The target was the RNA-binding protein KhpA from Actinomycetota.

Target sequence: MSEDENISHAEELLVYLITQIVDDKDSVEIEIEESDTKLSMVARVANDDMGRVIGKRGRVANSIRDLVRAAAHKDGIEVEVDFDG

Starting antibody Fv, numbered sequentially along each chain: VH: QVQLVESGGGVVRPGRSLRLSCAASGFTFSRYNMNWVRQAPGKGLEWVAYIKRDGSTKYYRDSVKGRFTISRDDSKNTLYLQMNSLRTEDTAVYYCARGGKELTGNIGRPNGLDVWGLGTTVTVSS VL: DIVMTQSPLSLSVTPGEPASISCRSSQSLVSRRGFNKLDWYLQKPGHSPQLLIYLASNRASGVPDRFSGSGSGTEYTLKISRVEAEDVGVYYCMQSVRDSPTFGQGTKLEIK

Here is the predicted structure of the unmutated complex.
């Protein structure tokens, strides 16, 4: 198992936040794609966990987006975070 | 087994249209980005088009923009390439290719075009 | 478009001997996250292309360890430590650092 020295602060934070919120940590998958303009991150969680990750009126998801975006600024990266169930 | 099979190639005159299909099997098609790559006779590989797994984003090489449309139908596990206003320089074998990904821990990253079809031949001649 | 230039365009190798193929890009292939977005593909005679190396140095599943990739920035190298008969074909590098990927022109490898 090699160390992943290319994990950015944004990626680490997103994984951490989601795995602390969900019941099924093993089903968490963060898909990462780079485009010419931004880093796209799509989080997939178990169906039973999606409500917890989104939160009432989307408040949890938006808080996650805000924190991850702030961490990405430390790395000079523009990010987009989406949730896909 | 993971497999991609293209169809819909043929011989047509310039200005006509063809629609290529790519049937996917052996993997969850809806979770993967997909591409078309072509190869003119005796020439190298040339990327043509890309579609994101959720269909939200499409990219095209400049020479086909406005003429070609990539699309996908996840319910049929099929990728499409609609080719309009065909030109002789579009003559090639067309491959569909899967945008691979590698999962390390919880993170999945793109890892190249990891599965290719057998190709379908398009010939545009007057 | 990022221009990808391979050299040599053709080489003949005695079985068991090493081979080296280079790929140069007109712009850096390093992504914002620090990855070298350069792949290597092999197209054997009469076959579809197959992925050999991704992100400059990672071997794809099932690829023998005699294949290795290296390089960064604008200069990349594919090495075959001991060429075998089944390695015959055309090798392509491809950049994916931009939304519009481009391939090198190809390097034909033959056995002497």
């Amino acid at each position: 198992m090699s160390e992943d020295e290319n994990i950015s602060h944004a990626e680490e934070l997103l994984v951490y936040l989601i795995t602390q919120i969900v019941d099924d940590k093993d089903s968490v998958e963060i898909e990462i794609e780079e485009s010419d303009t931004k880093l796209s991150m799509v989080a997939r969680v178990a169906n039973d966990d999606m409500g917890r990750v989104i939160g009432k009126r989307g408040r949890v998801a938006n808080s996650i987006r805000d924190l991850v975006r702030a961490a990405a600024h430390k790395d000079g990266i523009e990010v987009e975070v989406d949730f896909d169930g | 087994q993971v497999q991609l099979v293209e169809s819909g190639g043929g011989v047509v005159r310039p200005g006509r249209s063809l629609r290529l299909s790519c049937a996917a099997s052996g993997f969850t098609f809806s979770r993967y980005n997909m591409n078309w790559v072509r190869q003119a006779p005796g020439k190298g590989l040339e990327w043509v088009a890309y579609i994101k797994r959720d269909g939200s984003t499409k990219y095209y090489r400049d020479s086909v923009k406005g003429r070609f449309t990539i699309s996908r139908d996840d319910s049929k596990n099929t990728l499409y390439l609609q080719m309009n206003s065909l030109r002789t320089e579009d003559t090639a074998v067309y491959y569909c290719a899967r945008g691979g990904k590698e999962l390390t821990g919880n993170i999945g990253r793109p890892n190249g075009l990891d599965v290719w079809g057998l190709g379908t031949t398009v010939t545009v001649s007057s | 478009d990022i221009v990808m230039t391979q050299s040599p365009l053709s080489l003949s190798v005695t079985p068991g001997e090493p081979a080296s193929i280079s790929c140069r890009s007109s712009q850096s292939l390093v992504s914002r996250r620090g990855f070298n977005k350069l792949d290597w593909y092999l197209q054997k005679p009469g076959h579809s292309p197959q992925l050999l190396i991704y992100l400059a140095s990672n071997r794809a599943s099932g690829v023998p360890d005699r294949f290795s990739g290296s390089g960064s920035g604008t200069e990349y190298t594919l090495k075959i430590s001991r060429v075998e008969a089944e390695d015959v074909g055309v090798y392509y590098c491809m950049q994916s650092v931009r939304d519009s990927p481009t391939f090198g022109q190809g390097t034909k490898l033959e056995i002497k």

All structures and effects were predicted by computation, and none was measured in an experiment.

## Variant 1: heavy Arg53

With tryptophan in place of heavy Arg53, in CDR-H2, predicted affinity was far lower than for the starting design. The arginine had formed salt bridges with target Glu31 and Asp84, despite lying near the positive target Arg44. Losing those bridges may have been the cost, but the variant could not be placed reliably on the target, so its contacts were unknown. The starting design was retained.

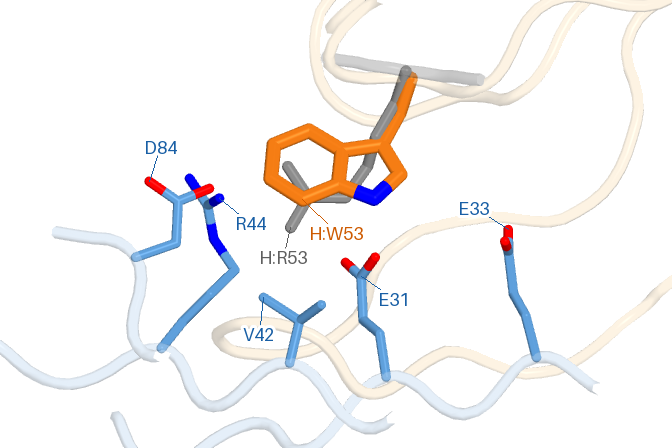
Tryptophan (orange) in place of heavy Arg53 (gray), laid onto the earlier pose, with target Glu31, Val42, Arg44 and Asp84 in blue. Only one of the repeated predictions is pictured each time, with dashes for its possible hydrogen bonds; only those that persist from model to model count as bonds in the text.

## Variant 2: light Asp99

Arginine in place of light Asp99, in CDR-L3, was computed to be unfavorable and was dropped. The aspartate had rested against target Ser35 and Asp36, with hydrogen bonds to the latter. Although two negative charges sat close together there, reversing one did not help. The short side chain's fit against this target loop may have mattered more, though the variant's pose was too uncertain to tell.

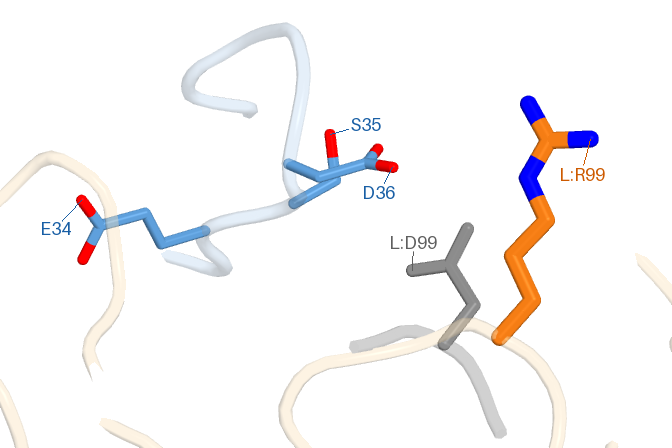
Arginine in place of light Asp99, with target Glu34, Ser35 and Asp36.

## Variant 3: heavy Leu103

Lysine in place of heavy Leu103, in CDR-H3, gave higher predicted affinity. Leucine had offered only a nonpolar surface to Glu29, on a target strand. Lysine preserved the packing and added a salt bridge, the likely source of the gain: its hydrocarbon stem can lie along a glutamate while its tip pairs with the charge. This became the best design so far.

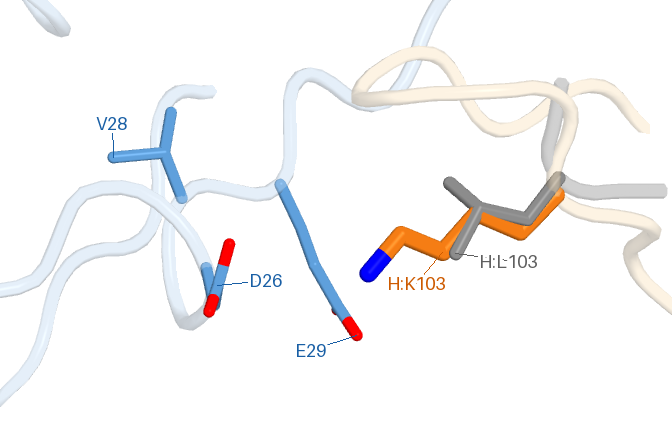
Lysine in place of heavy Leu103, with target Asp26, Val28 and Glu29.

## Variant 4: heavy Asn33 and Arg53

Serine in place of heavy Asn33, in CDR-H1, was combined with tryptophan in place of heavy Arg53, and predicted affinity was far lower. Serine maintained the asparagine's hydrogen bond to target Glu33. Tryptophan exchanged the salt bridge to target Glu31 for packing against target Val42 and Asp84. That exchange was a plausible cause given variant 1, but the serine's share was not isolated. Neither substitution was carried forward from this variant.

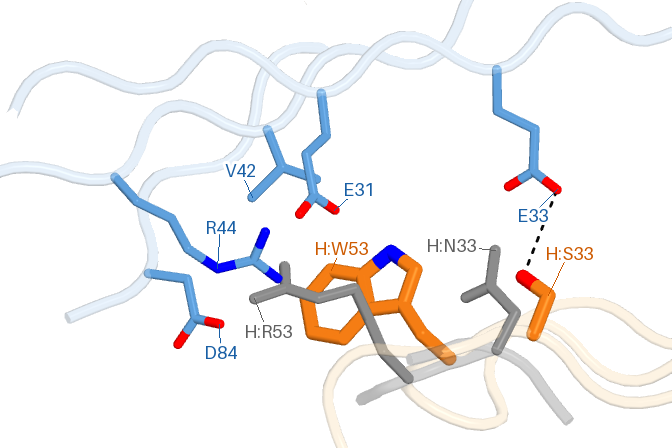
Serine in place of heavy Asn33 and tryptophan in place of heavy Arg53, with target Glu31, Glu33, Val42 and Asp84.

## Variant 5: heavy Asn33 and light Phe35

Together, lysine in place of heavy Asn33 and leucine in place of light Phe35, in CDR-L1, were computed to be unfavorable. The lysine lost the hydrogen bond to target Glu33 and only grazed that residue. Heavy Lys52 paired with Glu33 instead, giving up its own hydrogen bond to target Ser40. Leucine lay against target Asn6, as phenylalanine had. The loss could not be assigned to either substitution, and both were dropped.

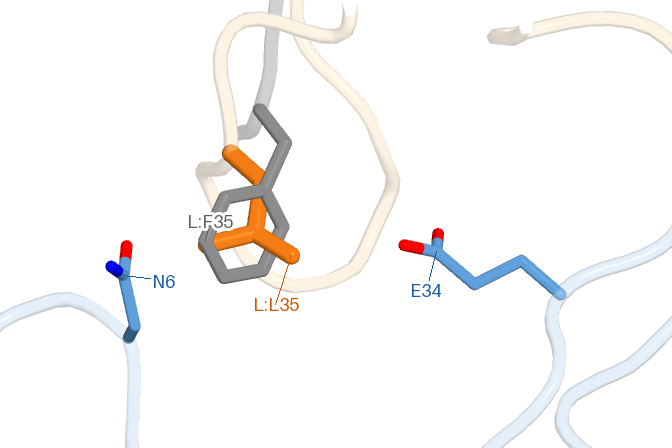
Leucine in place of light Phe35, with target Asn6 and Glu34.

## Variant 6: heavy Asn33 and Gly108

With serine in place of heavy Asn33 and isoleucine in place of heavy Gly108, in CDR-H3, predicted affinity was far higher. The glycine had formed backbone hydrogen bonds with target Ile30 and Ile32, much as neighboring strands do in a sheet. Isoleucine kept them and laid its side chain against target Glu29 and Glu31, while heavy Ile107 gained contact with target Ile30. Serine made no lasting contact here, and heavy Arg31 lost its packing against target Arg44.

Fuller packing along the strand seemed the likeliest explanation, although neither substitution was tested alone. Both were carried into the best design so far.

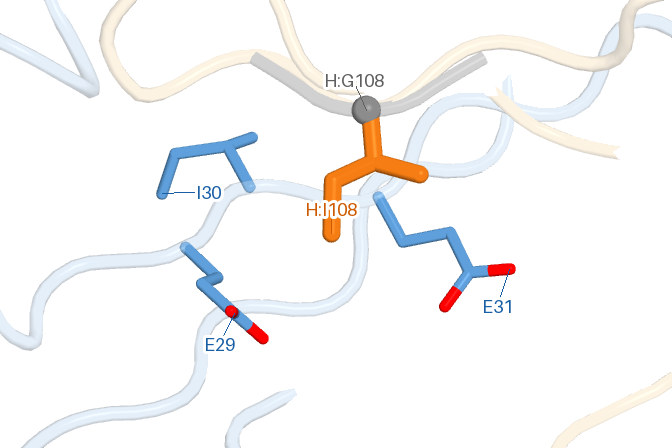
Isoleucine in place of heavy Gly108, with target Glu29, Ile30 and Glu31.

## Variant 7: heavy Lys103

Tyrosine in place of heavy Lys103 lowered predicted affinity. The salt bridge to target Glu29 gave way to a glancing contact. Heavy Arg31 picked up a bridge to Glu29 and light Arg33 reached target Ile77, evidently without making up the loss. Since both leucine and tyrosine fared worse than lysine, charge appeared to matter more here than bulk. Lysine stayed.

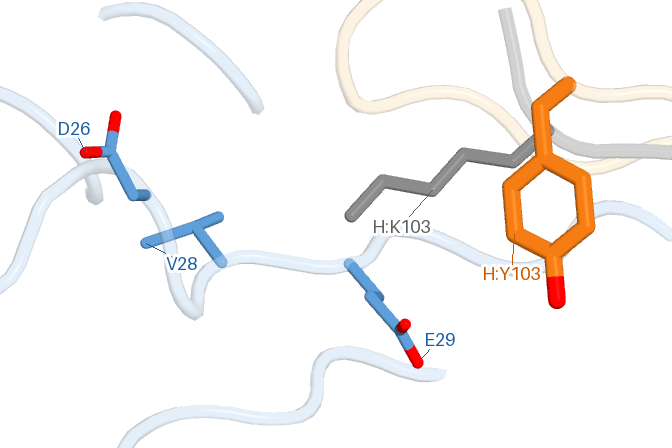
Tyrosine in place of heavy Lys103, with target Asp26, Val28 and Glu29.

## Variant 8: light Asn58

Isoleucine in place of light Asn58, in CDR-L2, left predicted affinity essentially unchanged. Neither side chain engaged the target consistently, which probably explained why a switch from polar to nonpolar mattered so little. The substitution was not kept.

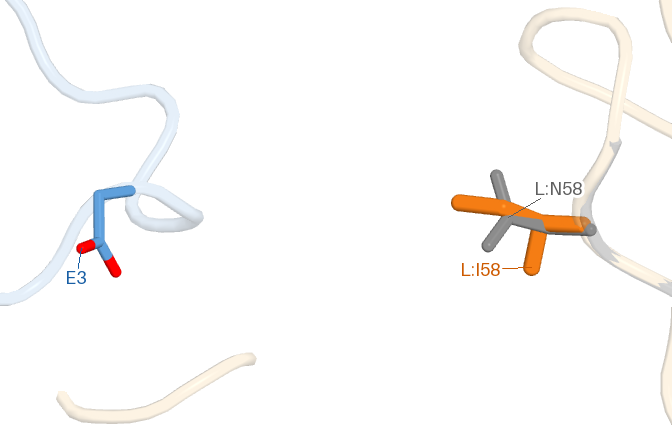
Isoleucine in place of light Asn58, with target Glu3.

## Variant 9: light Phe35

Asparagine in place of light Phe35 was computed to be about neutral. The ring's contact with target Asn6 disappeared, and asparagine only brushed target Asp4. Heavy Arg109 lost its salt bridge to target Glu11, while light Arg33 traded contact with target Ser8 and a backbone hydrogen bond to target Glu34 for contact with target Ile32. The contacts did not explain why these losses cost so little. Phenylalanine was retained.

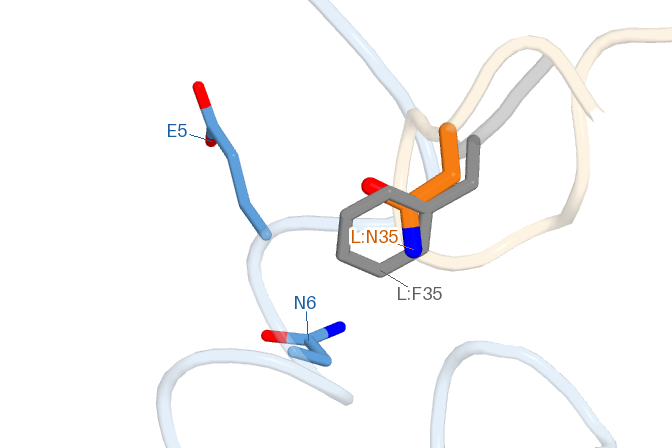
Asparagine in place of light Phe35, with target Glu5 and Asn6.

## Variant 10: light Val97

With leucine in place of light Val97, in CDR-L3, predicted affinity stayed about level. Both residues scarcely reached target Asp36, so the longer side chain apparently found nothing more to cover. The best design so far was unchanged.

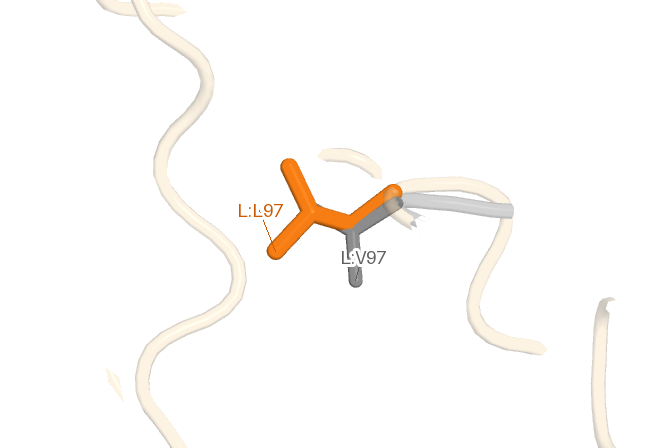
Leucine in place of light Val97, with no target residue close enough to be drawn.

## Variant 11: light Arg32

Glutamate in place of light Arg32, in CDR-L1, was computed to be strongly unfavorable. Arginine had hydrogen-bonded to the backbone of target Ser35 and Asp36 and leaned on target Thr37. Glutamate held no stable contact, and neighboring light Arg33 lost its backbone hydrogen bond to target Glu34. A carboxylate cannot donate hydrogen bonds to backbone carbonyls and may also have been repelled by this acidic loop. Arginine stayed.

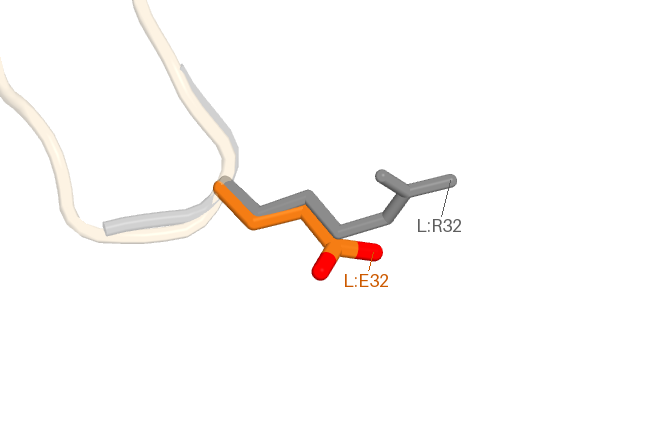
Glutamate in place of light Arg32, with the old binder laid onto the new pose and no target residue near enough to show.

## Variant 12: heavy Asn106

Glycine in place of heavy Asn106, in CDR-H3, gave far lower predicted affinity and was dropped. The backbone hydrogen bond with target Ile30 survived. Gone were the asparagine's packing against target Val15 and Val28 and its hydrogen bond to the Val28 backbone, and heavy Ile107 also lost touch with Val15. Backbone pairing alone seemed insufficient, with the side chain probably anchoring CDR-H3 against the target's helix and loop.

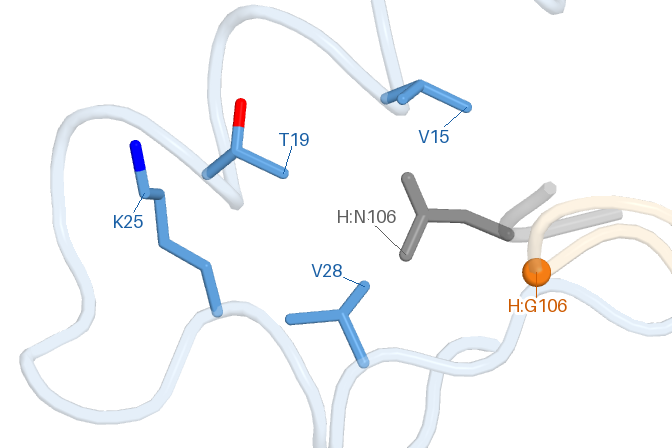
Glycine in place of heavy Asn106, with target Val15, Thr19, Lys25 and Val28.

## Variant 13: light Lys37

For tyrosine in place of light Lys37, in CDR-L1, predicted affinity was lower. The lysine's salt bridge with target Glu34 became a hydrogen bond plus packing. Light Arg32 moved from the backbone of target Ser35 and Asp36 to that of target Gly76, and light Arg33 lost its backbone bond to Glu34. A neutral ring appeared to be a poorer partner for the glutamate and to disturb its neighbors. Lysine was kept.

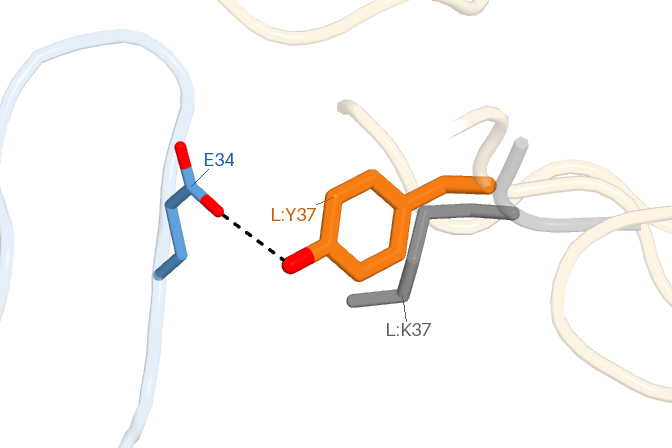
Tyrosine in place of light Lys37, with target Glu34.

## Variant 14: heavy Tyr50

Leucine in place of heavy Tyr50, in CDR-H2, made little difference to predicted affinity. The tyrosine had hydrogen-bonded to target Glu33 in the starting design, but only skimmed it in the best design so far. Leucine made no persistent contact, and there had presumably been little to lose. It was not carried forward.

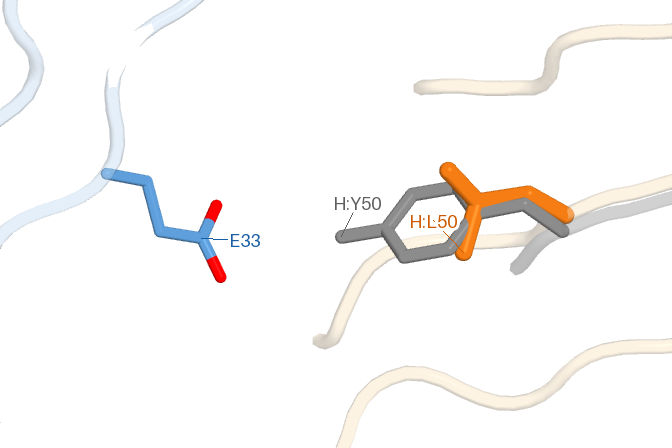
Leucine in place of heavy Tyr50, with target Glu33.

## Variant 15: heavy Ile108

Glutamate in place of heavy Ile108 was computed to be unfavorable. The backbone hydrogen bonds with target Ile30 and Ile32 remained, as did packing against target Glu31. However, packing against target Glu29 was lost, and a negative charge now sat near both target glutamates. With the backbone pairing intact, repulsion and reduced packing were the likely causes. Isoleucine stayed.

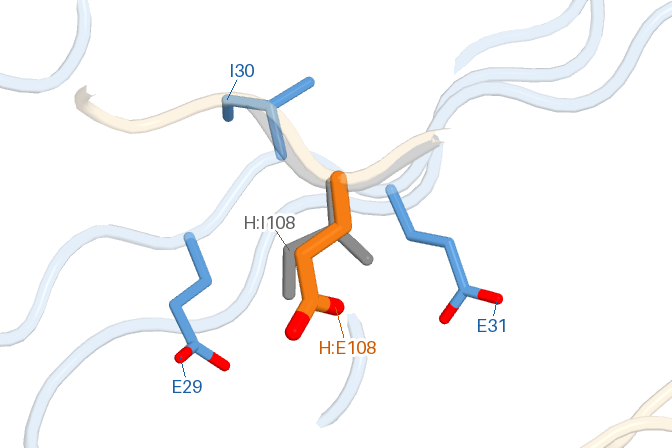
Glutamate in place of heavy Ile108, with target Glu29, Ile30 and Glu31.

## Variant 16: heavy Arg53

Tryptophan in place of heavy Arg53 gave higher predicted affinity, and the variant became the best design so far. The salt bridge to target Glu31 was lost, but so was the positive charge beside target Arg44. The ring settled against target Val42, and heavy Arg31 regained its packing against Arg44.

The same substitution had been part of large predicted losses in variants 1 and 4, and this sequence differed from variant 4 only by heavy Ile108. With that isoleucine covering target Glu31, the salt bridge may have become dispensable, though the contacts did not establish this.

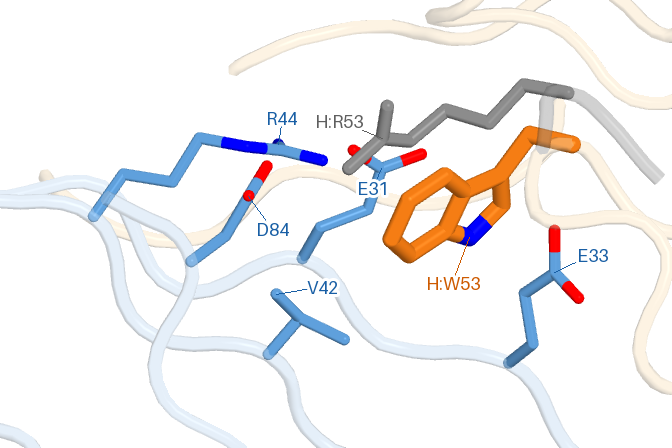
Tryptophan in place of heavy Arg53, with target Glu31, Val42, Arg44 and Asp84.

## Variant 17: light Lys37

With histidine in place of light Lys37, predicted affinity was far lower. Histidine, shorter and mostly uncharged, lost the salt bridge to target Glu34 and found no steady partner. The pose shifted: heavy Asn106 gained contacts with target Lys25 and Val28, but heavy Lys52, light Arg32 and light Arg33 parted from target Ser40, Asp36 and Ile7, respectively. As with tyrosine, the result suggested that the charge pair helped hold CDR-L1 on the target. Lysine was retained.

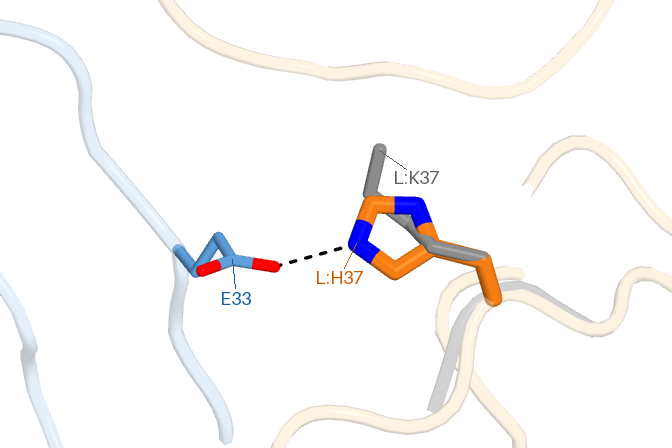
Histidine in place of light Lys37, with the old binder laid onto the new pose and target Glu33 drawn.

## Variant 18: light Arg32

Asparagine in place of light Arg32 was computed to be highly unfavorable and was dropped. The hydrogen bond to the backbone of target Asp36 vanished without replacement. Light Arg33 also lost hydrogen bonds to target Asn6 and Glu34, and light Phe35 came away from Asn6. Because neutral asparagine did badly too, repulsion alone could not account for this position's sensitivity. Arginine's reach and positively charged donor group were probably what counted.

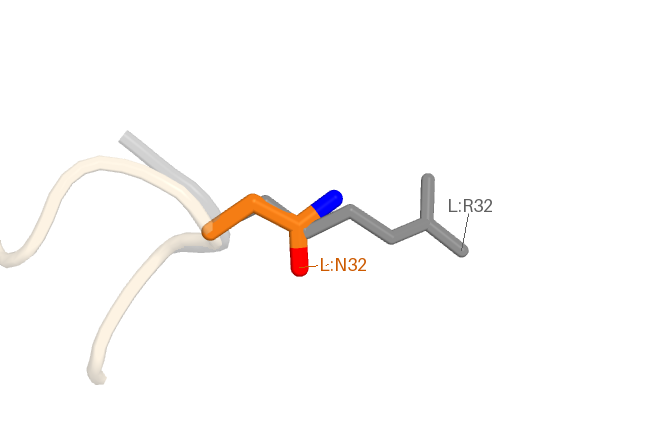
Asparagine in place of light Arg32, with the old binder laid onto the new pose and no target residue within drawing range.

## The best design and what the predictions favored

Variant 16 was the best overall, with far higher predicted affinity than the start and a confidently modelled interface. It carried heavy Ser33, Trp53, Lys103 and Ile108, with the light chain unchanged.

Final sequence: VH: QVQLVESGGGVVRPGRSLRLSCAASGFTFSRYSMNWVRQAPGKGLEWVAYIKWDGSTKYYRDSVKGRFTISRDDSKNTLYLQMNSLRTEDTAVYYCARGGKEKTGNIIRPNGLDVWGLGTTVTVSS VL: DIVMTQSPLSLSVTPGEPASISCRSSQSLVSRRGFNKLDWYLQKPGHSPQLLIYLASNRASGVPDRFSGSGSGTEYTLKISRVEAEDVGVYYCMQSVRDSPTFGQGTKLEIK

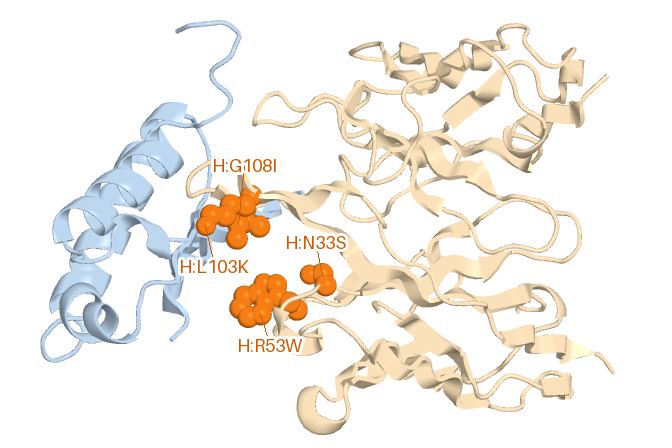
The whole final complex, with the target in pale blue, the binder in pale orange and the side chains that differ from the start as orange spheres.

The predictions favored a binder that paired its CDR-H3 backbone with target Ile30 and Ile32 and supported that pairing with side chains. Heavy Asn106 supplied a compact amide to bond with the target Val28 backbone, while nonpolar heavy Ile107 and Ile108 covered the strand and nearby target Val15. At heavy position 53, tryptophan against target Val42 was favored only with heavy Ile108 present, so its value depended on the surrounding design.

Around this core, the acidic target surface favored long, positive side chains at specific sites: heavy Lys103 for target Glu29, light Lys37 for target Glu34, and light Arg32 for the backbone at target Asp36. Heavy Lys101 also paired with target Glu31, and heavy Arg109 and light Arg33 with target Glu11, though none of these three was varied.

The predictions argued against replacing the tested positive anchors with neutral or acidic residues, removing the side chain of heavy Asn106, or placing an acid at heavy position 108. Extra positive charge was not favored everywhere, as arginine at light position 99 showed. Heavy position 50 and light positions 35, 58 and 97 each tolerated the substitution tested alone there, without a predicted gain.